# Substitutions in a minibinder against a peptidase A2 domain protein

The target is a peptidase A2 domain-containing protein from Phnomibacter.

Target sequence: MQASTTSQHNLFWHGPLFKGEIYADELSFLSSKNNRGYEPHIPVNLLVDTGSNISGVDYSIVQKLKLPKYEAPAEVDGVGGKHSLGLYRAVLFLDIFGQKGLPLDLIAGDYSQSPYDGVIGRDVLQYCKFTFDGPANQFILEAVNF

Starting binder: PARVFVFKNVEDDDGDRYDAELVIPPDHPVASLSDAQVRDIVRAFLDGLVIRPPRDAEIVDGTLHKDVPGFRLRIRKN

Predicted starting complex, target first:
């Protein structure tokens, strides 16, 4: 399955932003697909980020969907030493997944000042082909072997 | 109190049949659905509409066990 997108804005300034949906869990995702009009999900615009290993979303999305939180936080090394970050479970939908949803462990972050709501990391990208074509101001994200 | 759904002989697209048990906390949106609607959700799960990474579930004595925050699912193929 493949999605090809021409950036609606300059890739240099804003990066490859890909639209998706966040669901609280597998039951909510499947309920939404089977019971039209029930919408326990949030549409999101996500930066495709090869530099991140774990996908993440803004805290507001976690709060609105009441995403389940794991008891143990994730540890992440960063500037100023190690940090403990909350780890949440959700289901990600991207149109390149066809009709399927992808359960993911997500980190919450503060994206309130960003043109995007979160990031798609290598936890997703490992199953994708990602092409960044700077001269064409285009990127392509394709799901492979889902 | 948690809501428990028990289904027998749920048939997937390939014609395989399963018994299923789903336990859901009362504040979950799915807990207010009818038995028929929840049966359809279980069927969609059996039809692979949720991508399952390797550590998402465990097989114990021929029964699939899925315990996540927010619900518990048991599925056994007949």
């Amino acid at each position: 399955m493949q999605a090809s997108t021409t950036s609606q804005h300059n890739l240099f300034w804003h990066g490859p932003l890909f639209k998706g949906e966040i669901y609280a869990d597998e039951l909510s995702f499947l309920s939404s697909k089977n019971n039209r009009g029930y919408e326990p999900h949030i549409p999101v615009n996500l930066l495709v980020d090869t530099g991140s290993n774990i996908s993440g979303v803004d805290y507001s999305i976690v709060q609105k969907l009441k995403l389940p939180k794991y008891e143990a936080p994730a540890e992440v090394d960063g500037v100023g030493g190690k940090h403990s970050l909350g780890l949440y479970r959700a289901v990600l939908f991207l149109d390149i997944f066809g009709q399927k949803g992808l359960p993911l462990d997500l980190i919450a972050g503060d994206y309130s000042q960003s043109p995007y709501d979160g990031v798609i990391g290598r936890d997703v990208l490992q199953y994708c082909k990602f092409t960044f074509d700077g001269p064409a101001n285009q990127f392509i994200l394709e799901a492979v072997n889902f | 109190p948690a809501r428990v759904f028990v289904f027998k002989n749920v048939e997937d697209d390939d014609g395989d049949r399963y018994d299923a048990e789903l336990v859901i906390p009362p504040d979950h949106p799915v807990a207010s659905l009818s038995d028929a609607q929840v049966r359809d959700i279980v069927r969609a799960f059996l039809d692979g509409l949720v991508i399952r990474p390797p550590r998402d579930a465990e097989i114990v004595d021929g029964t699939l066990h899925k315990d996540v925050p927010g619900f518990r699912l048991r599925i056994r193929k007949n």

All structures and binding effects described here are computed, not measured.

## L49→Q + R55→E

The predicted affinity conferred by L49→Q + R55→E exceeds that of the starting design. Binder loop residue 49 keeps its backbone hydrogen bond with target G101, and glutamine's amide adds one to target N34, which loses its bond with binder D40. Binder I51 also gains packing on target F97. Position 55 makes no steady contact either way, suggesting that glutamine matters more, although the pair does not isolate it. This mutant becomes the running best.

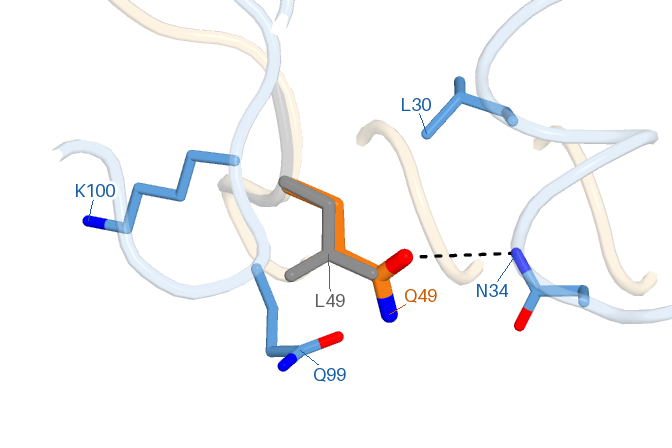
L49→Q near target L30, N34, Q99 and K100, with the old side chain gray, the new one orange and target residues blue. In every panel, a dashed line is a polar contact in that particular model; the text counts only contacts that most of the models share.

## H28→M + A44→E

Introduce H28→M + A44→E and what you get is a steep decline in predicted binding. Binder loop residue H28 hydrogen-bonds to target D25 and packs on D25 and L27, while A44, in the first helix, grazes target L30 and N34. Methionine cannot make that bond, and glutamate may put a charge beside leucine. With no reliable model of the complex, either could be responsible, and both are dropped.

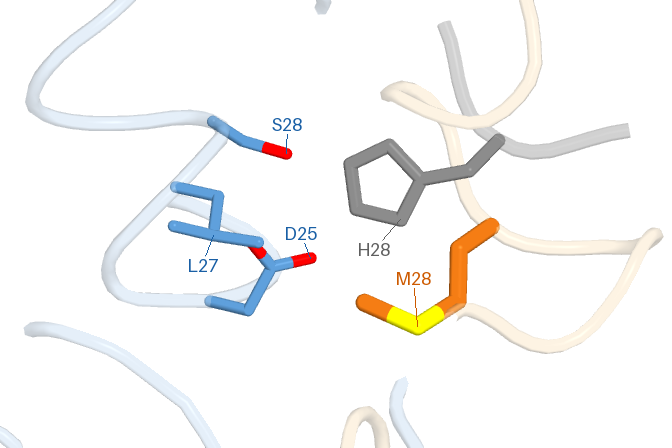
H28→M near target D25, L27 and S28.

## A44→I + G70→E

Relative to the running best, A44→I + G70→E greatly weakens the modelled association. Binder loop residue G70 has no steady contact, and the mutant finds no dependable placement. Branched isoleucine might sit poorly in the helix, or the loop might need glycine's flexibility. Neither is kept.

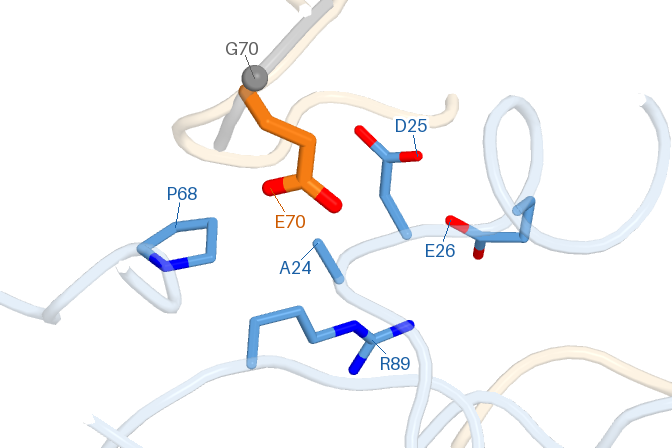
G70→E near target D25, E26, P68 and R89.

## I41→T + F71→Y

In the I41→T + F71→Y variant, predicted recognition of the target is far poorer. Binder I41 packs from the first helix on target L30 and S31, and strand residue F71 on target D25, E26 and L27. Both substitutions put a hydroxyl into this packing, which may be costly to bury. The binding position becomes uncertain, and the pair is discarded.

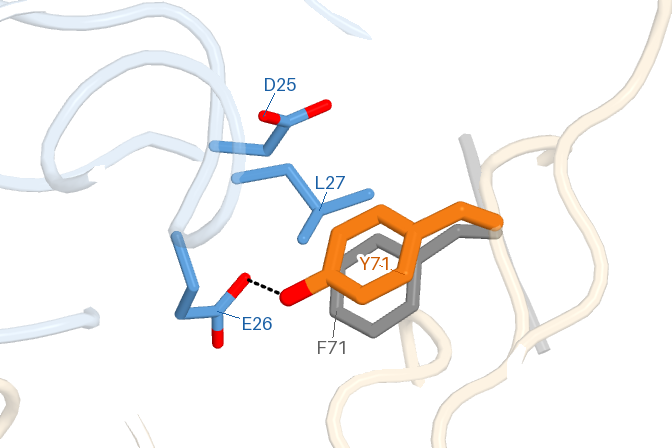
F71→Y near target D25, E26 and L27.

## Q49→L

The computed affinity conferred by Q49→L trails far behind that of the running best. Leucine keeps the backbone bond with target G101 but cannot hydrogen-bond to target N34, and binder I51 loses target F97. This reversion isolates position 49: in this background glutamine is much preferred to leucine, though the lost contacts may not explain so large a gap. Q49 stays.

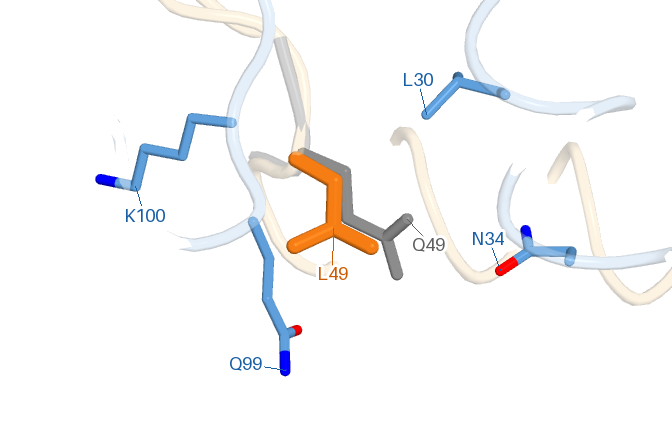
Q49→L near target L30, N34, Q99 and K100.

## V30→R + V68→E

Introduce V30→R + V68→E and predicted binding falls sharply. Binder loop residue V30 packs on target L27, while strand residue V68 has no steady contact. Charged replacements could spoil the packing against leucine or disturb the binder's fold, but no trustworthy complex emerges to show which. Both valines remain.

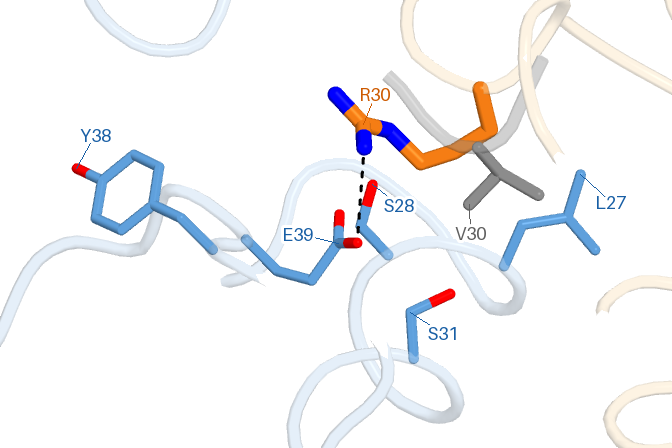
V30→R near target L27, S28, S31 and E39.

## A44→Q + P69→F

Relative to the running best, A44→Q + P69→F severely weakens the predicted association. Binder A44 only brushes target L30 and N34, as binder P69 does target P68. Both replacements add bulk, and losing proline may loosen its loop. The mutant cannot be placed reliably, leaving the cause open, and is set aside.

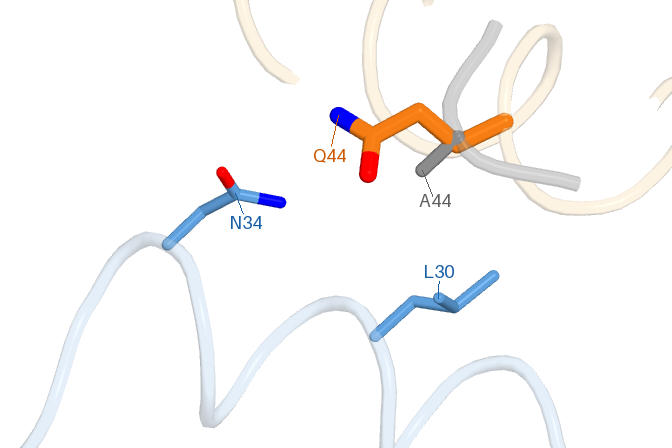
A44→Q near target L30 and N34.

## K66→Y

In the K66→Y variant, predicted recognition of the target is better. On the binder's fourth strand, lysine has no steady contact, whereas tyrosine packs on target E26 and hydrogen-bonds to target E26 and R89. A ring tipped with a hydroxyl seems well suited to these long, charged neighbours.

Binder P53 also gains packing on target P103, and binder D56 forms a salt bridge with target R89. These gains apparently outweigh the packing lost by binder I24 on target L27 and by binder I51 on target F97 and G101. Y66 joins the running best.

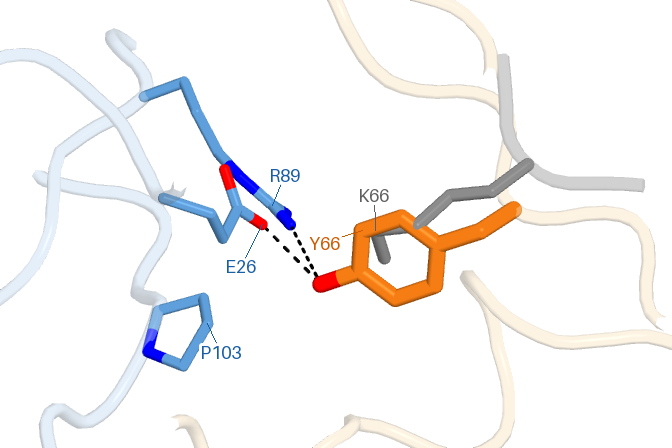
K66→Y near target E26, R89 and P103.

## P53→R + E55→K

The predicted affinity conferred by P53→R + E55→K exceeds that of the running best. In the binder's loop, arginine retains proline's packing on target P103, extends it to L104 and forms a salt bridge with target D105. K55 also pairs with D105, where glutamate had no steady partner.

There are likely costs: binder R53 lies near the like charge of target R89, binder D56 near that of target E26, and binder Y66 loses its bond to R89. Positive charge around D105 plausibly compensates, though neither substitution can take sole credit. Both are carried forward.

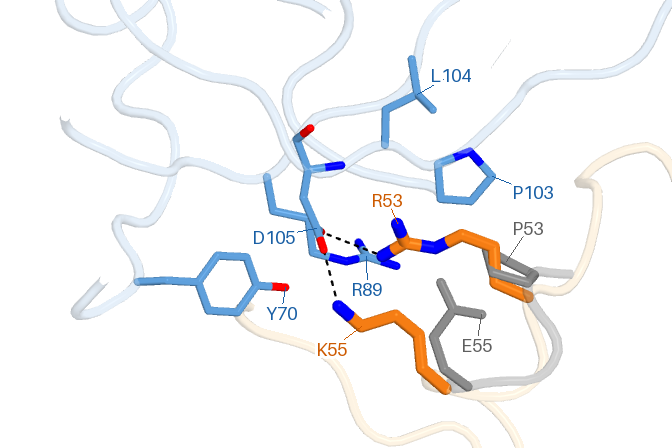
P53→R + E55→K near target R89, P103, L104 and D105.

## Q37→Y

Introduce Q37→Y and what you get is no real shift in predicted binding. Glutamine in the binder's first helix has no steady partner, while tyrosine packs on target R36. That contact may be too exposed to add much, and Q37 stays.

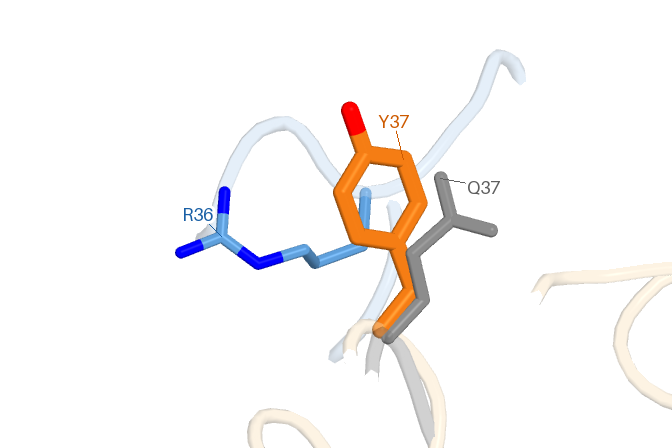
Q37→Y near target R36.

## I41→V

Relative to the running best, I41→V barely alters the modelled association. Valine preserves the packing on target L30 and S31 and also touches L27, while binder Q37 gains a hydrogen bond involving the backbone with target N35. A slightly smaller hydrophobic side chain appears sufficient, but I41 is retained.

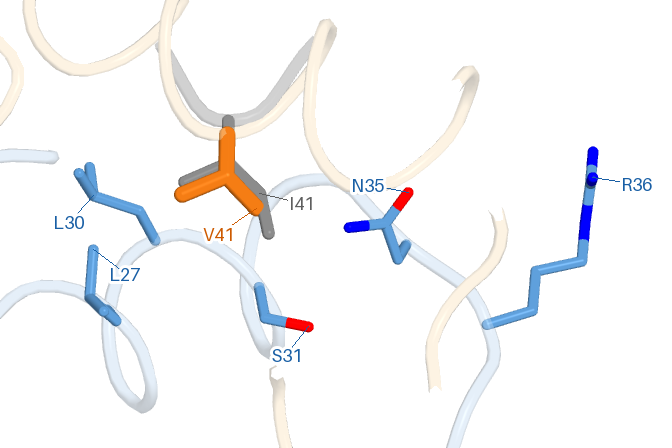
I41→V near target L27, L30 and S31.

## Q49→F + P69→A

In the Q49→F + P69→A variant, predicted recognition of the target is intact. Phenylalanine keeps the backbone bond with target G101 and trades the bond to target N34 for packing on target Q99, while binder D40 bonds to N34 again. Binder P69 by now packs on target P68 and R89, and alanine keeps only P68. The effects could be small or could cancel. Neither substitution is adopted.

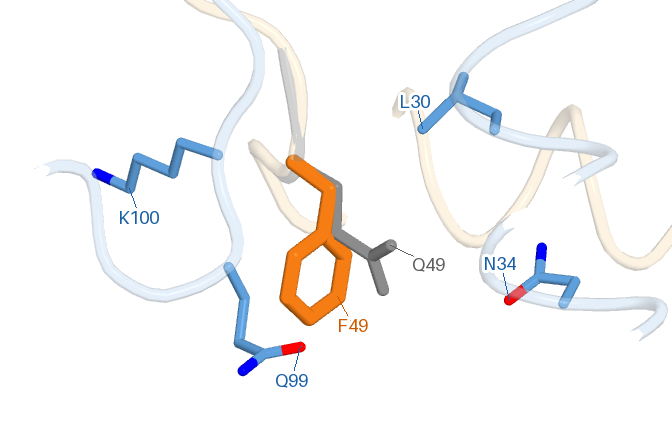
Q49→F near target L30, N34, Q99 and K100.

## Q49→F

The computed affinity conferred by Q49→F alone roughly equals that of the running best. The ring packs on target K33 and Q99, and the backbone bond with target G101 persists. Hydrogen bonding to target N34 thus appears dispensable here. Aromatic packing may replace it in a way leucine did not, although leucine was tried in an earlier background. Q49 stays.

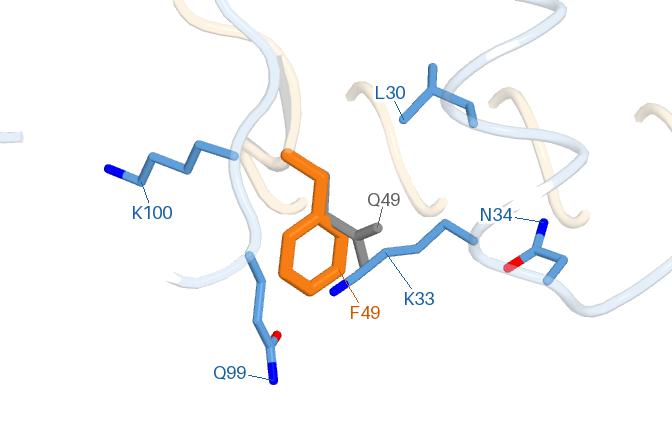
Q49→F near target K33, N34 and Q99.

## A44→L

Introduce A44→L and predicted binding hardly moves. Leucine packs on target L30 and N34, which alanine only grazes, but binder Q49 loses its bond to N34, perhaps offsetting the gain. There is room for a larger residue here, so bulk at 44 alone is a poor explanation for the earlier paired losses. A44 remains.

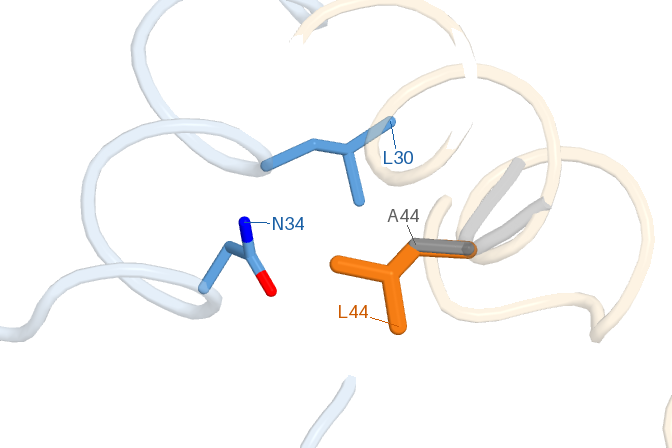
A44→L near target L30 and N34.

## A44→G + V68→G

Relative to the running best, A44→G + V68→G leaves the predicted association about the same. Binder G44 still skims target L30 and N34, while the packing binder V68 now makes on target R89 fades to a light touch. New packing by binder H28, Q49 and I51, on target D25, L30 and G101 respectively, may compensate. The glycines are not kept.

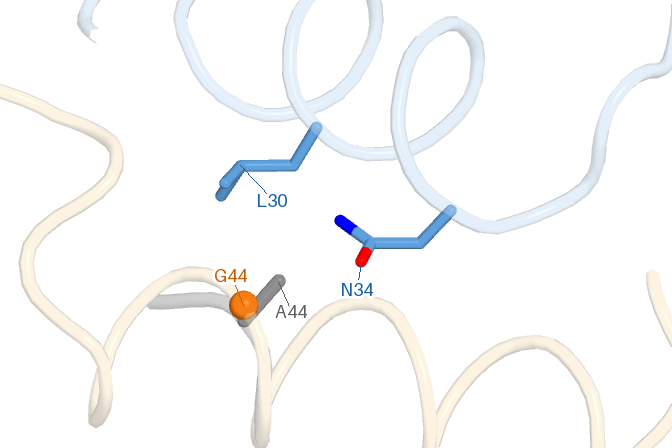
A44→G near target L30 and N34.

## Q37→H + Q49→W

In the Q37→H + Q49→W variant, modelled recognition of the target is preserved. Histidine adds packing on target R36. Tryptophan keeps the backbone bond with target G101 and packs on target K33 instead of bonding to N34. Binder D40 takes up N34, and binder R53 bonds to the backbone of target P103. An aromatic residue again seems acceptable at 49, but the running best stands.

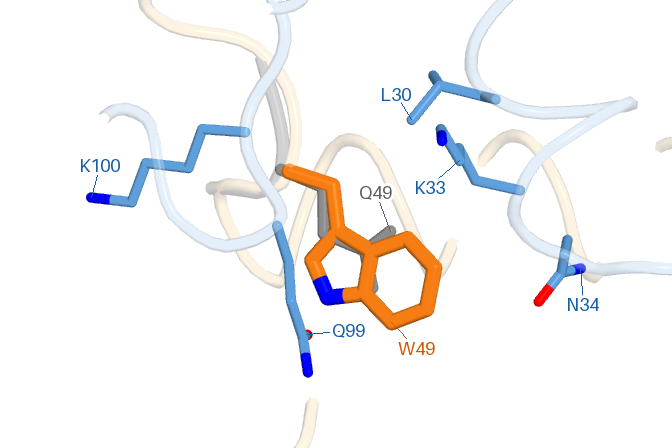
Q49→W near target K33, N34 and Q99.

## V30→A + D35→P

The predicted affinity conferred by V30→A + D35→P is about equal to that of the running best. Alanine still packs on target L27, suggesting that a small nonpolar group is enough. Position 35, in the binder's first helix, has no steady contact before or after. Neither is carried forward.

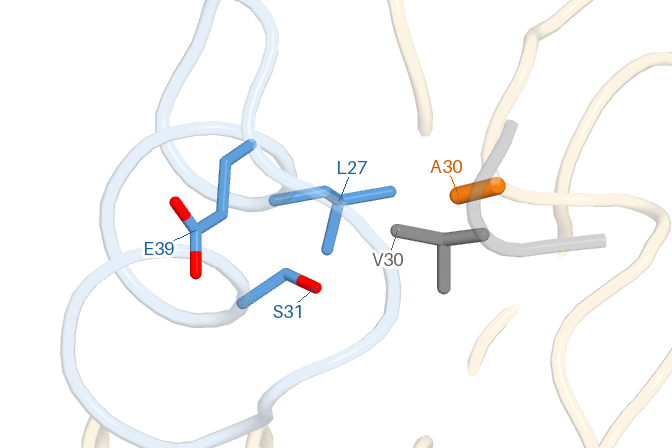
V30→A near target L27, S31 and E39.

## Q37→L + D56→E

Introduce Q37→L + D56→E and what you get is little shift in predicted binding. Leucine packs on target R36, and binder R53 gains a hydrogen bond to target Y70. Glutamate, like aspartate, pairs with target R89 while sitting near acidic target E26, so the charge balance probably changes little. The pair is not adopted.

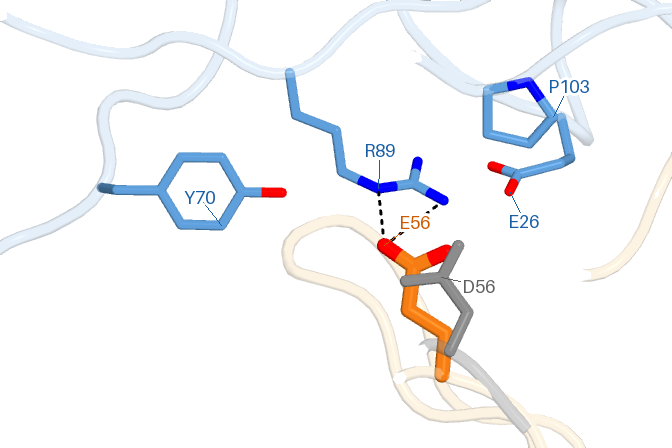
D56→E near target E26, Y70, R89 and P103.

## K55→R

Relative to the running best, K55→R does not appreciably alter the computed association. Arginine, the binder's original residue here, forms a salt bridge with target D105 just as lysine does. Either positive side chain appears to serve, and K55 stays.

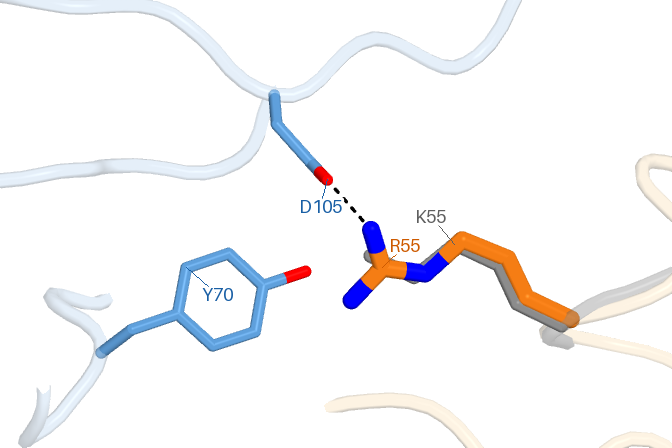
K55→R near target Y70 and D105.

## The final design

The best design overall carries L49→Q + P53→R + R55→K + K66→Y. It is predicted to bind far better than the start, with a confidently modelled interface.

Final binder: PARVFVFKNVEDDDGDRYDAELVIPPDHPVASLSDAQVRDIVRAFLDGQVIRRPKDAEIVDGTLHYDVPGFRLRIRKN

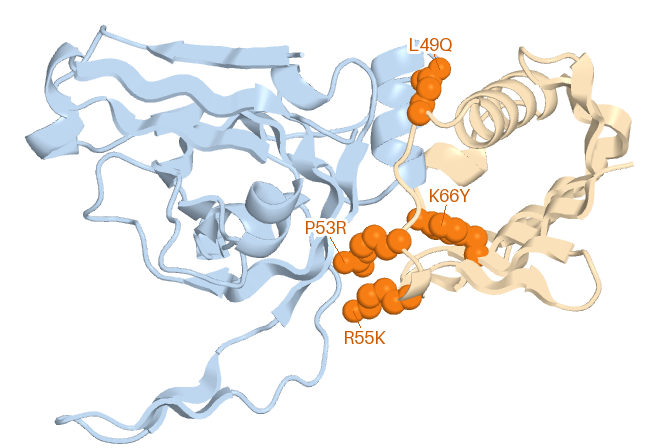
The final complex, with the target pale blue, the binder pale orange and side chains that differ from the start as orange spheres.

## What the target wants from a binder

The predictions favor a largely hydrophobic surface against the target helix bearing L27 and L30. Binder L22, I24, V30 and F71 cover L27, while I41, F45 and V50 cover L30, and H28 hydrogen-bonds to target D25. Smaller nonpolar residues are tolerated at binder positions 30 and 41.

Alongside, the backbone of binder residues 49 and 51 pairs with target G101, and I51 packs on target K100, L102 and F146. Position 49 accepts glutamine or an aromatic ring. The charged part of the site favors binder tyrosine at 66 against target E26, positive residues at 53 and 55 against target D105, and an acidic residue at 56 against target R89. Extra packing from binder positions 37 and 44 brings no clear predicted gain.

The predictions argue against leucine at binder position 49. They also suggest caution over replacing binder H28 or G70, or adding polar groups at 30, 41 and 71, although those warnings come only from paired substitutions.